A nanobody against a Micromonospora DUF305 protein

The binder covered a mostly helical surface of a DUF305 domain-containing protein from Micromonospora, where alanine, leucine and threonine side chains lay alongside a few charged ones. All structures, and all verdicts on whether binding rose, fell or held, came from computation and were not measured.

Target sequence, possibly one domain of the protein: MIGGLDRVFLHAMTAHQERTLAIVRVAPQRIRQPGLRTLVAAVEATETDEVAQAREWLRAAGPDPGGHRHEHPDPSGAPDPVSRLRDTPAAGYDAVLVAVLVAQQRQAAELARAHLALAASPAVRDLARRIDESRTAQIRLLSALPVARVAP

Starting nanobody, numbered sequentially and not by an antibody scheme: QVQLQESGGGLVQAGGSLRLSCAASGRVSRILRMGWFRQAPGKEREFVAAIIVGFDEINYADSVKGRFTISRDNAKNTVYLQMNSLKPEDTAVYYCAAGRTFGSSTYYDYWGQGTQVTVSS

Each step altered the best design so far, called the incumbent. All replacements were in the binder.

Step 1 was L32G/T101H. L32 in CDR1 had rested on target A42, and T101 in CDR3 on target A45 and T46. The pair weakened predicted affinity. G32 made no lasting contact, H101 lay against target A42, and the binder shifted, with its F55 leaving target G35, L141 and L145. Either lost leucine packing or the bulkier histidine could have caused the shift.

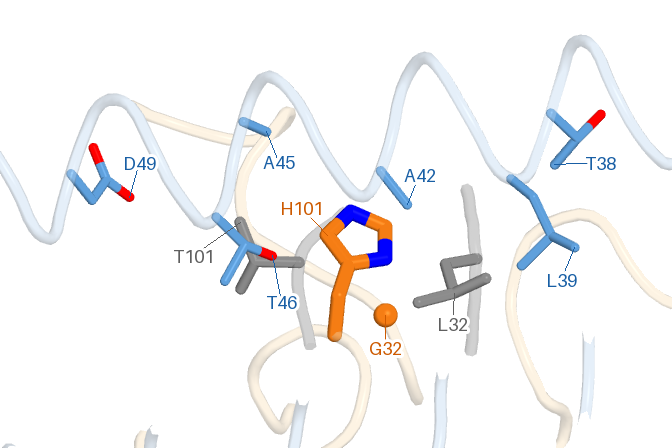
L32G/T101H, with old side chains gray, new ones orange, and target T38, L39, A42, A45, T46 and D49 blue. Only one of the repeated predictions is pictured each time, with dashes for its possible hydrogen bonds; the discussion ignores those that don't recur across predictions.

Step 2 made I52Y in CDR2, where isoleucine had packed against target L141. With this replacement, modelled affinity was about preserved, and the incumbent stayed. Tyrosine met the same leucine, and binder S104 reached target R130. The site seemed to accept a ring without rewarding it.

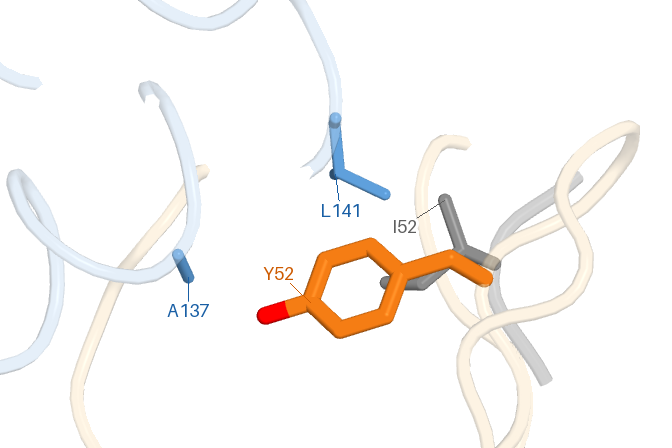
I52Y with target A137 and L141.

Step 3 was F55V in CDR2. The phenylalanine had spanned target G35, L39, L141 and L145. Computed affinity improved over the incumbent, and F55V was carried forward. Valine touched only target G35 and L39, so broader contact was not the explanation. Perhaps a compact side chain fitted this nonpolar patch with less strain.

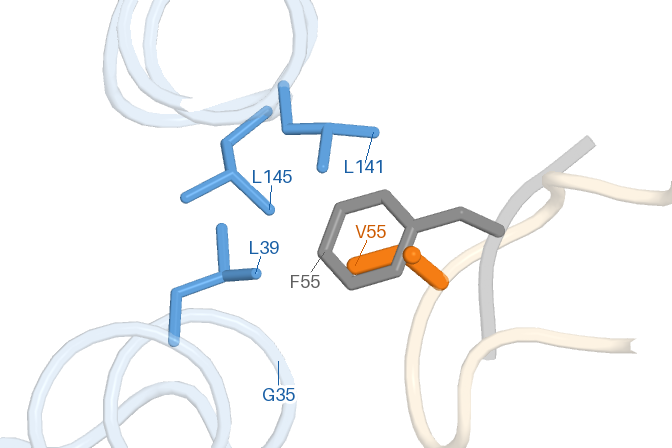
F55V with target G35, L39, L141 and L145.

Step 4 combined L32T/V53I. Binder L32 had leaned on target A42, while V53 in CDR2 had grazed target T38. The predicted hold on the target became far looser. Neither new residue kept a steady contact, and the binder sat differently. A shorter, more polar residue at 32 may have removed support, though extra bulk at 53 could also have interfered.

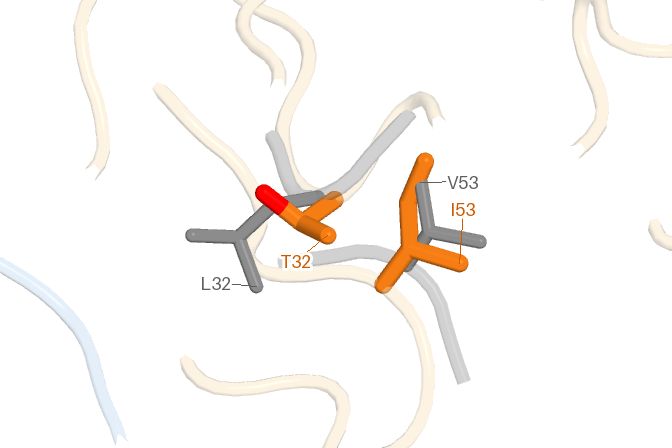
L32T/V53I, with the old binder laid onto the new pose.

Step 5 tried L32F/T101N, at the binder positions that had covered target A42, A45 and T46. This greatly weakened predicted affinity. Yet F32 reached target T38, L39 and A42, and N101 kept the threonine's packing while hydrogen bonding to target D49. The contacts did not explain the loss.

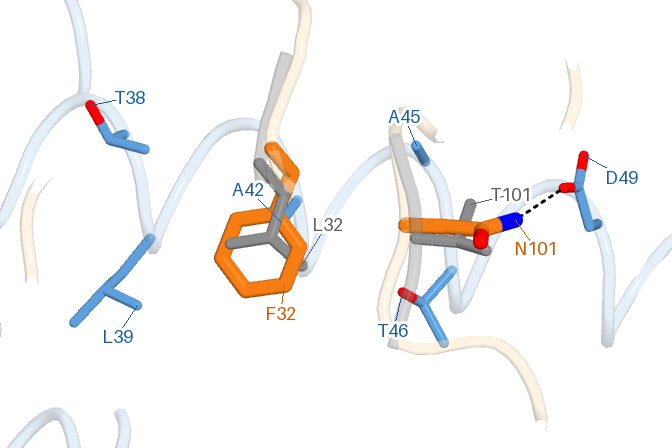
L32F/T101N with target T38, L39, A42, A45, T46 and D49.

Step 6 was I31L/V55F. I31 in CDR1 had brushed target T38, and V55 had sat against target G35 and L39. With both replaced, expected affinity slipped. L31 still only brushed that threonine. F55 regained target L141 and L145, but binder I52 lost target L141 and binder R30 lost a salt bridge to target E44. Taken with step 3, this pointed to the returning phenylalanine as the likelier cause.

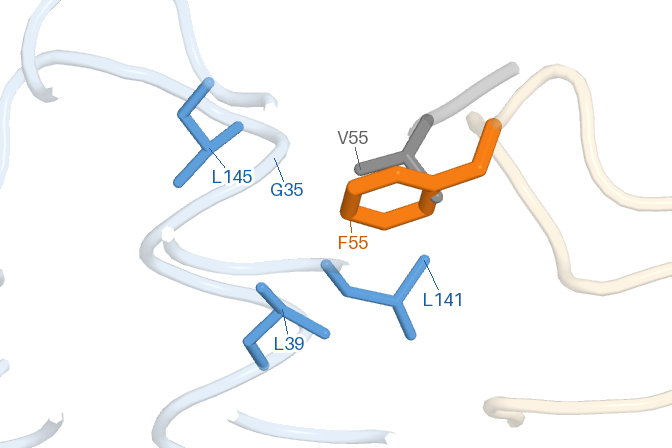
V55F with target G35, L39, L141 and L145.

Step 7 introduced R30W/S104D. R30 in CDR1 had paired with target E44, while S104 in CDR3 had no stable partner. Predicted affinity was roughly retained, and the incumbent stood. W30 made no steady contact, and D104 just reached target R130. Either the salt bridge was dispensable or the new acid near an arginine offset its loss.

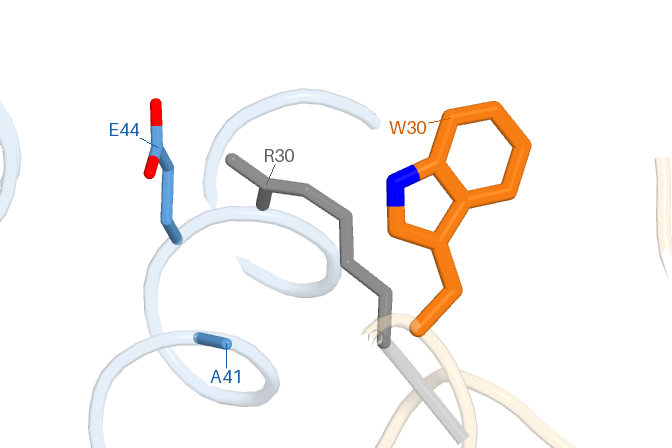
R30W with target A41 and E44.

Step 8 made R100L/F102Y in CDR3. R100 had formed a salt bridge with target D49. F102 had nestled against target A42, Q138 and L141, with a backbone hydrogen bond to target T46. The modelled hold was much looser, and the binder could not be placed reliably. Losing the charge pair or forcing a hydroxyl into a largely nonpolar site could each have been responsible.

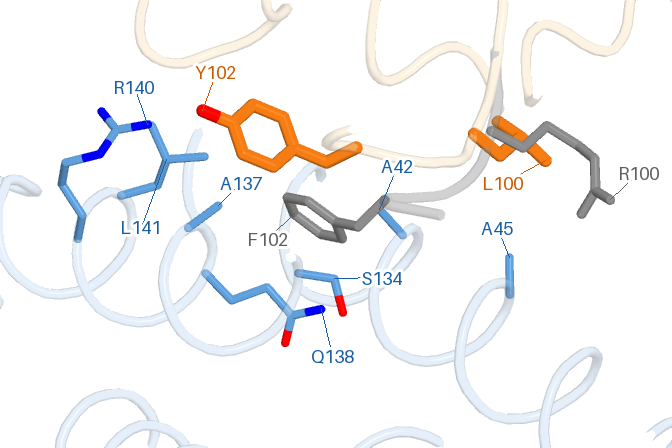
R100L/F102Y laid onto the earlier pose, with target A42, A45, S134, A137, Q138, R140 and L141.

Step 9 was F102I alone, replacing the ring that had lain among target A42, Q138 and L141. It sharply weakened predicted affinity, and again no trustworthy pose emerged. This single replacement suggested that F102 was an anchor whose space a shorter, branched side chain could not fill, despite being hydrophobic.

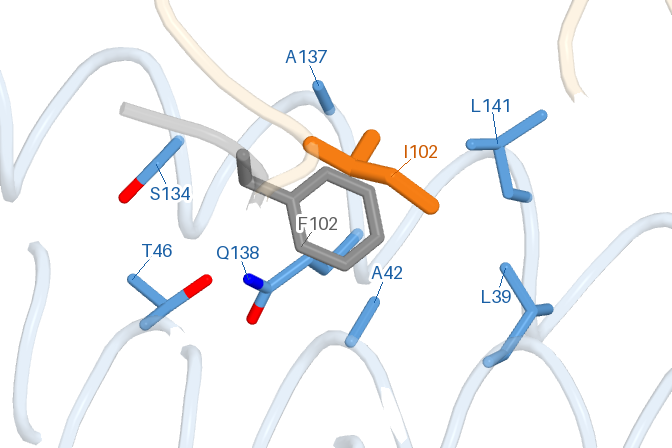
F102I with target L39, A42, T46, S134, A137, Q138 and L141.

Step 10 tried I58T/S105R, in CDR2 and CDR3 respectively, where neither old residue had steadily touched the target. Computed affinity fell with this pair. The new residues found no partners either, so the contacts offered no reason.

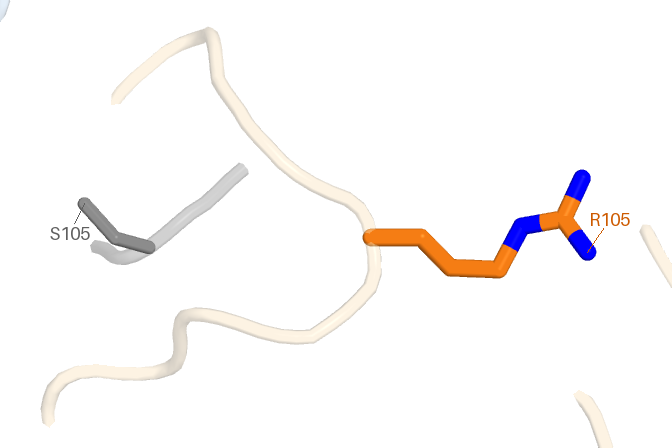
S105R, with the old binder laid onto the new pose.

Step 11 was R30Y/S105N. Binder R30 had bridged to target E44, and S105 had lacked a regular contact. Predicted affinity was greatly diminished versus the incumbent. Neither new side chain engaged the target, although binder F102 gained target V43. Step 7 had lost the same bridge at little net cost, whereas both variants at 105 fared poorly, hinting that the serine supported the loop's shape. No single replacement tested this.

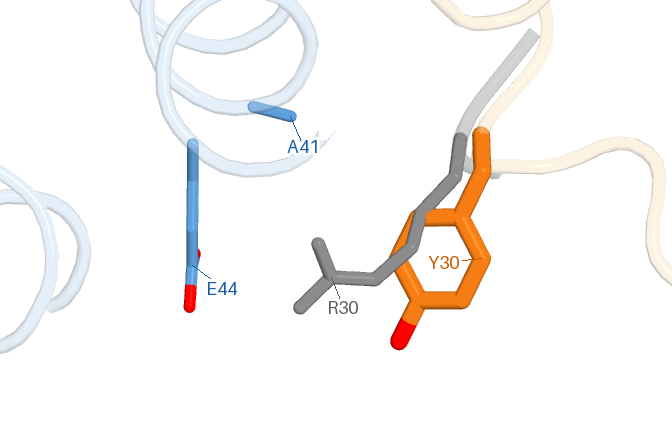
R30Y with target A41 and E44.

Step 12 introduced R100Y/T101Y, replacing the arginine paired with target D49 and the threonine on target A45 and T46. The expected hold loosened greatly. Y100 spread over target A42, A45, T46 and D49, Y101 met target T46 and R130, and both made hydrogen bonds. However, the salt bridges to target D49 and E44 disappeared, as did the backbone hydrogen bond between binder F102 and target T46. The rings probably displaced better interactions than they supplied.

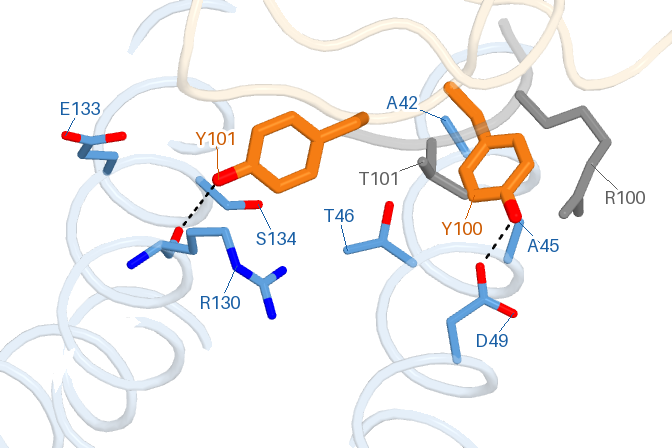
R100Y/T101Y with target A42, A45, T46, D49, R130, E133 and S134.

Step 13 made V28T/G103R, in CDR1 and CDR3, at positions without steady target contacts. The pair improved predicted affinity and joined the incumbent. T28 remained unengaged, R103 lay near target R130, and binder F102 added packing on target T46. Neighbouring positive charges would normally repel, so the benefit may have come from a better seated CDR3, but neither replacement could be credited alone.

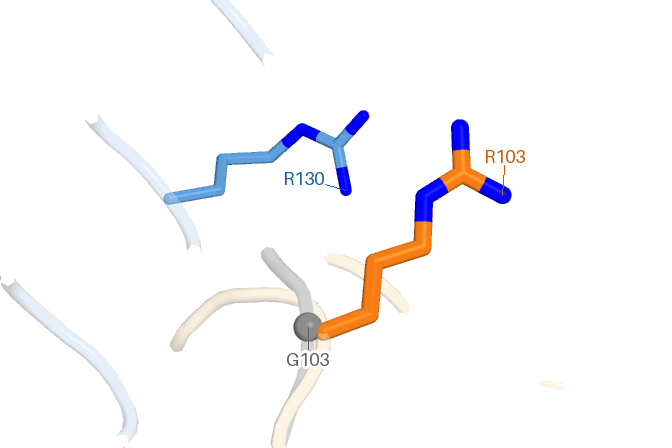
G103R with target R130.

Step 14 was D56G/G99A, in CDR2 and CDR3, where neither residue had held a target contact. Modelled affinity climbed, and both were kept. The new residues also lacked partners, but binder V53 gained a backbone hydrogen bond to target T38. Glycine may have let CDR2 turn more easily, or alanine may have steadied CDR3.

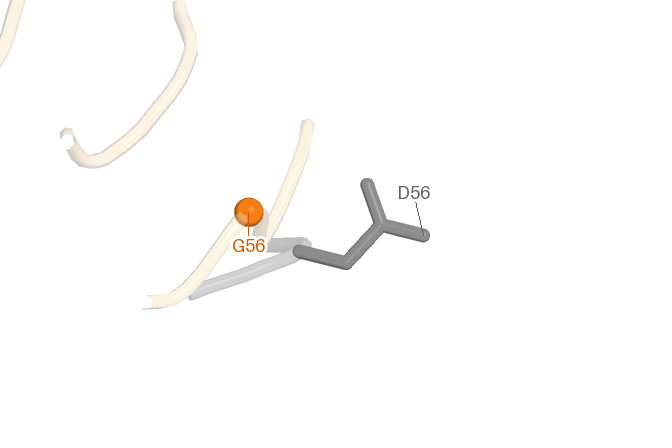
Close-up of D56G.

Step 15 tried R100S/R103W. Binder R100 had paired with target D49, and R103 had sat near target R130. Computed affinity dropped far below the incumbent's, and no dependable placement was found. Every variant lacking R100 had fared very poorly, which implicated its salt bridge, though each carried a second replacement.

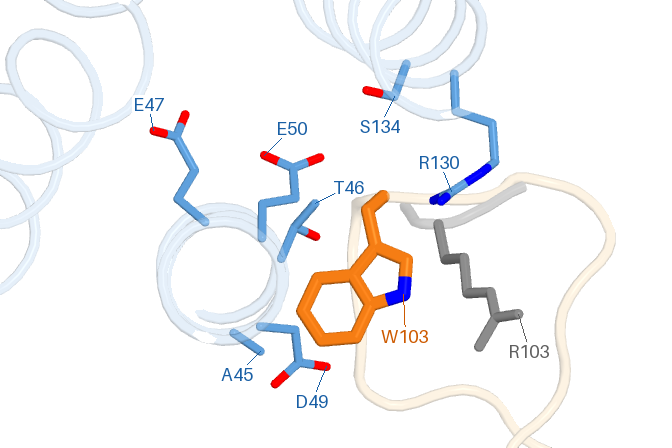
R103W laid onto the earlier pose, with target A45, T46, E47, D49, E50, R130 and S134.

The best design came from step 14. It carried V28T/F55V/D56G/G99A/G103R and was predicted to bind far better than the start, with a confidently modelled interface.

Final sequence: QVQLQESGGGLVQAGGSLRLSCAASGRTSRILRMGWFRQAPGKEREFVAAIIVGVGEINYADSVKGRFTISRDNAKNTVYLQMNSLKPEDTAVYYCAAARTFRSSTYYDYWGQGTQVTVSS

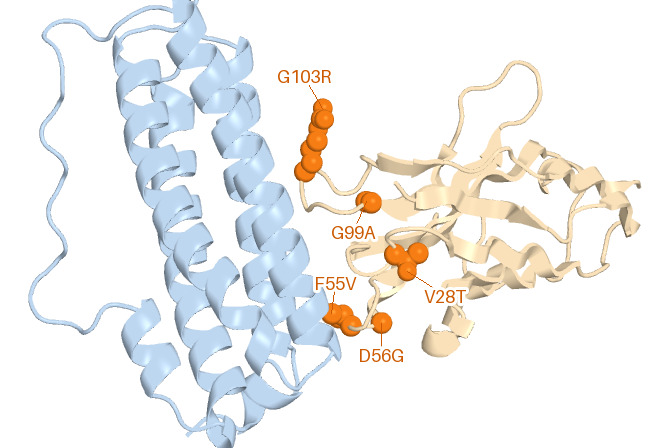
The final complex, with the target pale blue, the binder pale orange and side chains that differ from the start as orange spheres.

The predictions favored a binder built around CDR3, with phenylalanine at 102 against target A42, T46, Q138 and L141, arginine at 100 facing target D49, and a small threonine at 101 on target A45 and T46. They also favored leucine at 32 on target A42, although the evidence for 32, 100 and 101 came only from paired replacements. In CDR2, valine suited 55 better than phenylalanine, and either isoleucine or tyrosine at 52 covered target L141. The best design also linked binder V53 to target T38, and kept salt bridges from binder E57, never varied, to target R140 and from binder R30, apparently replaceable, to target E44.

The predictions argued against removing the ring at 102 or the charge at 100, enlarging 101, resizing 32 and, less certainly, replacing S105. They often gave no reward for extra contacts from bigger side chains, and preferred changes around the interface that left its central contacts intact.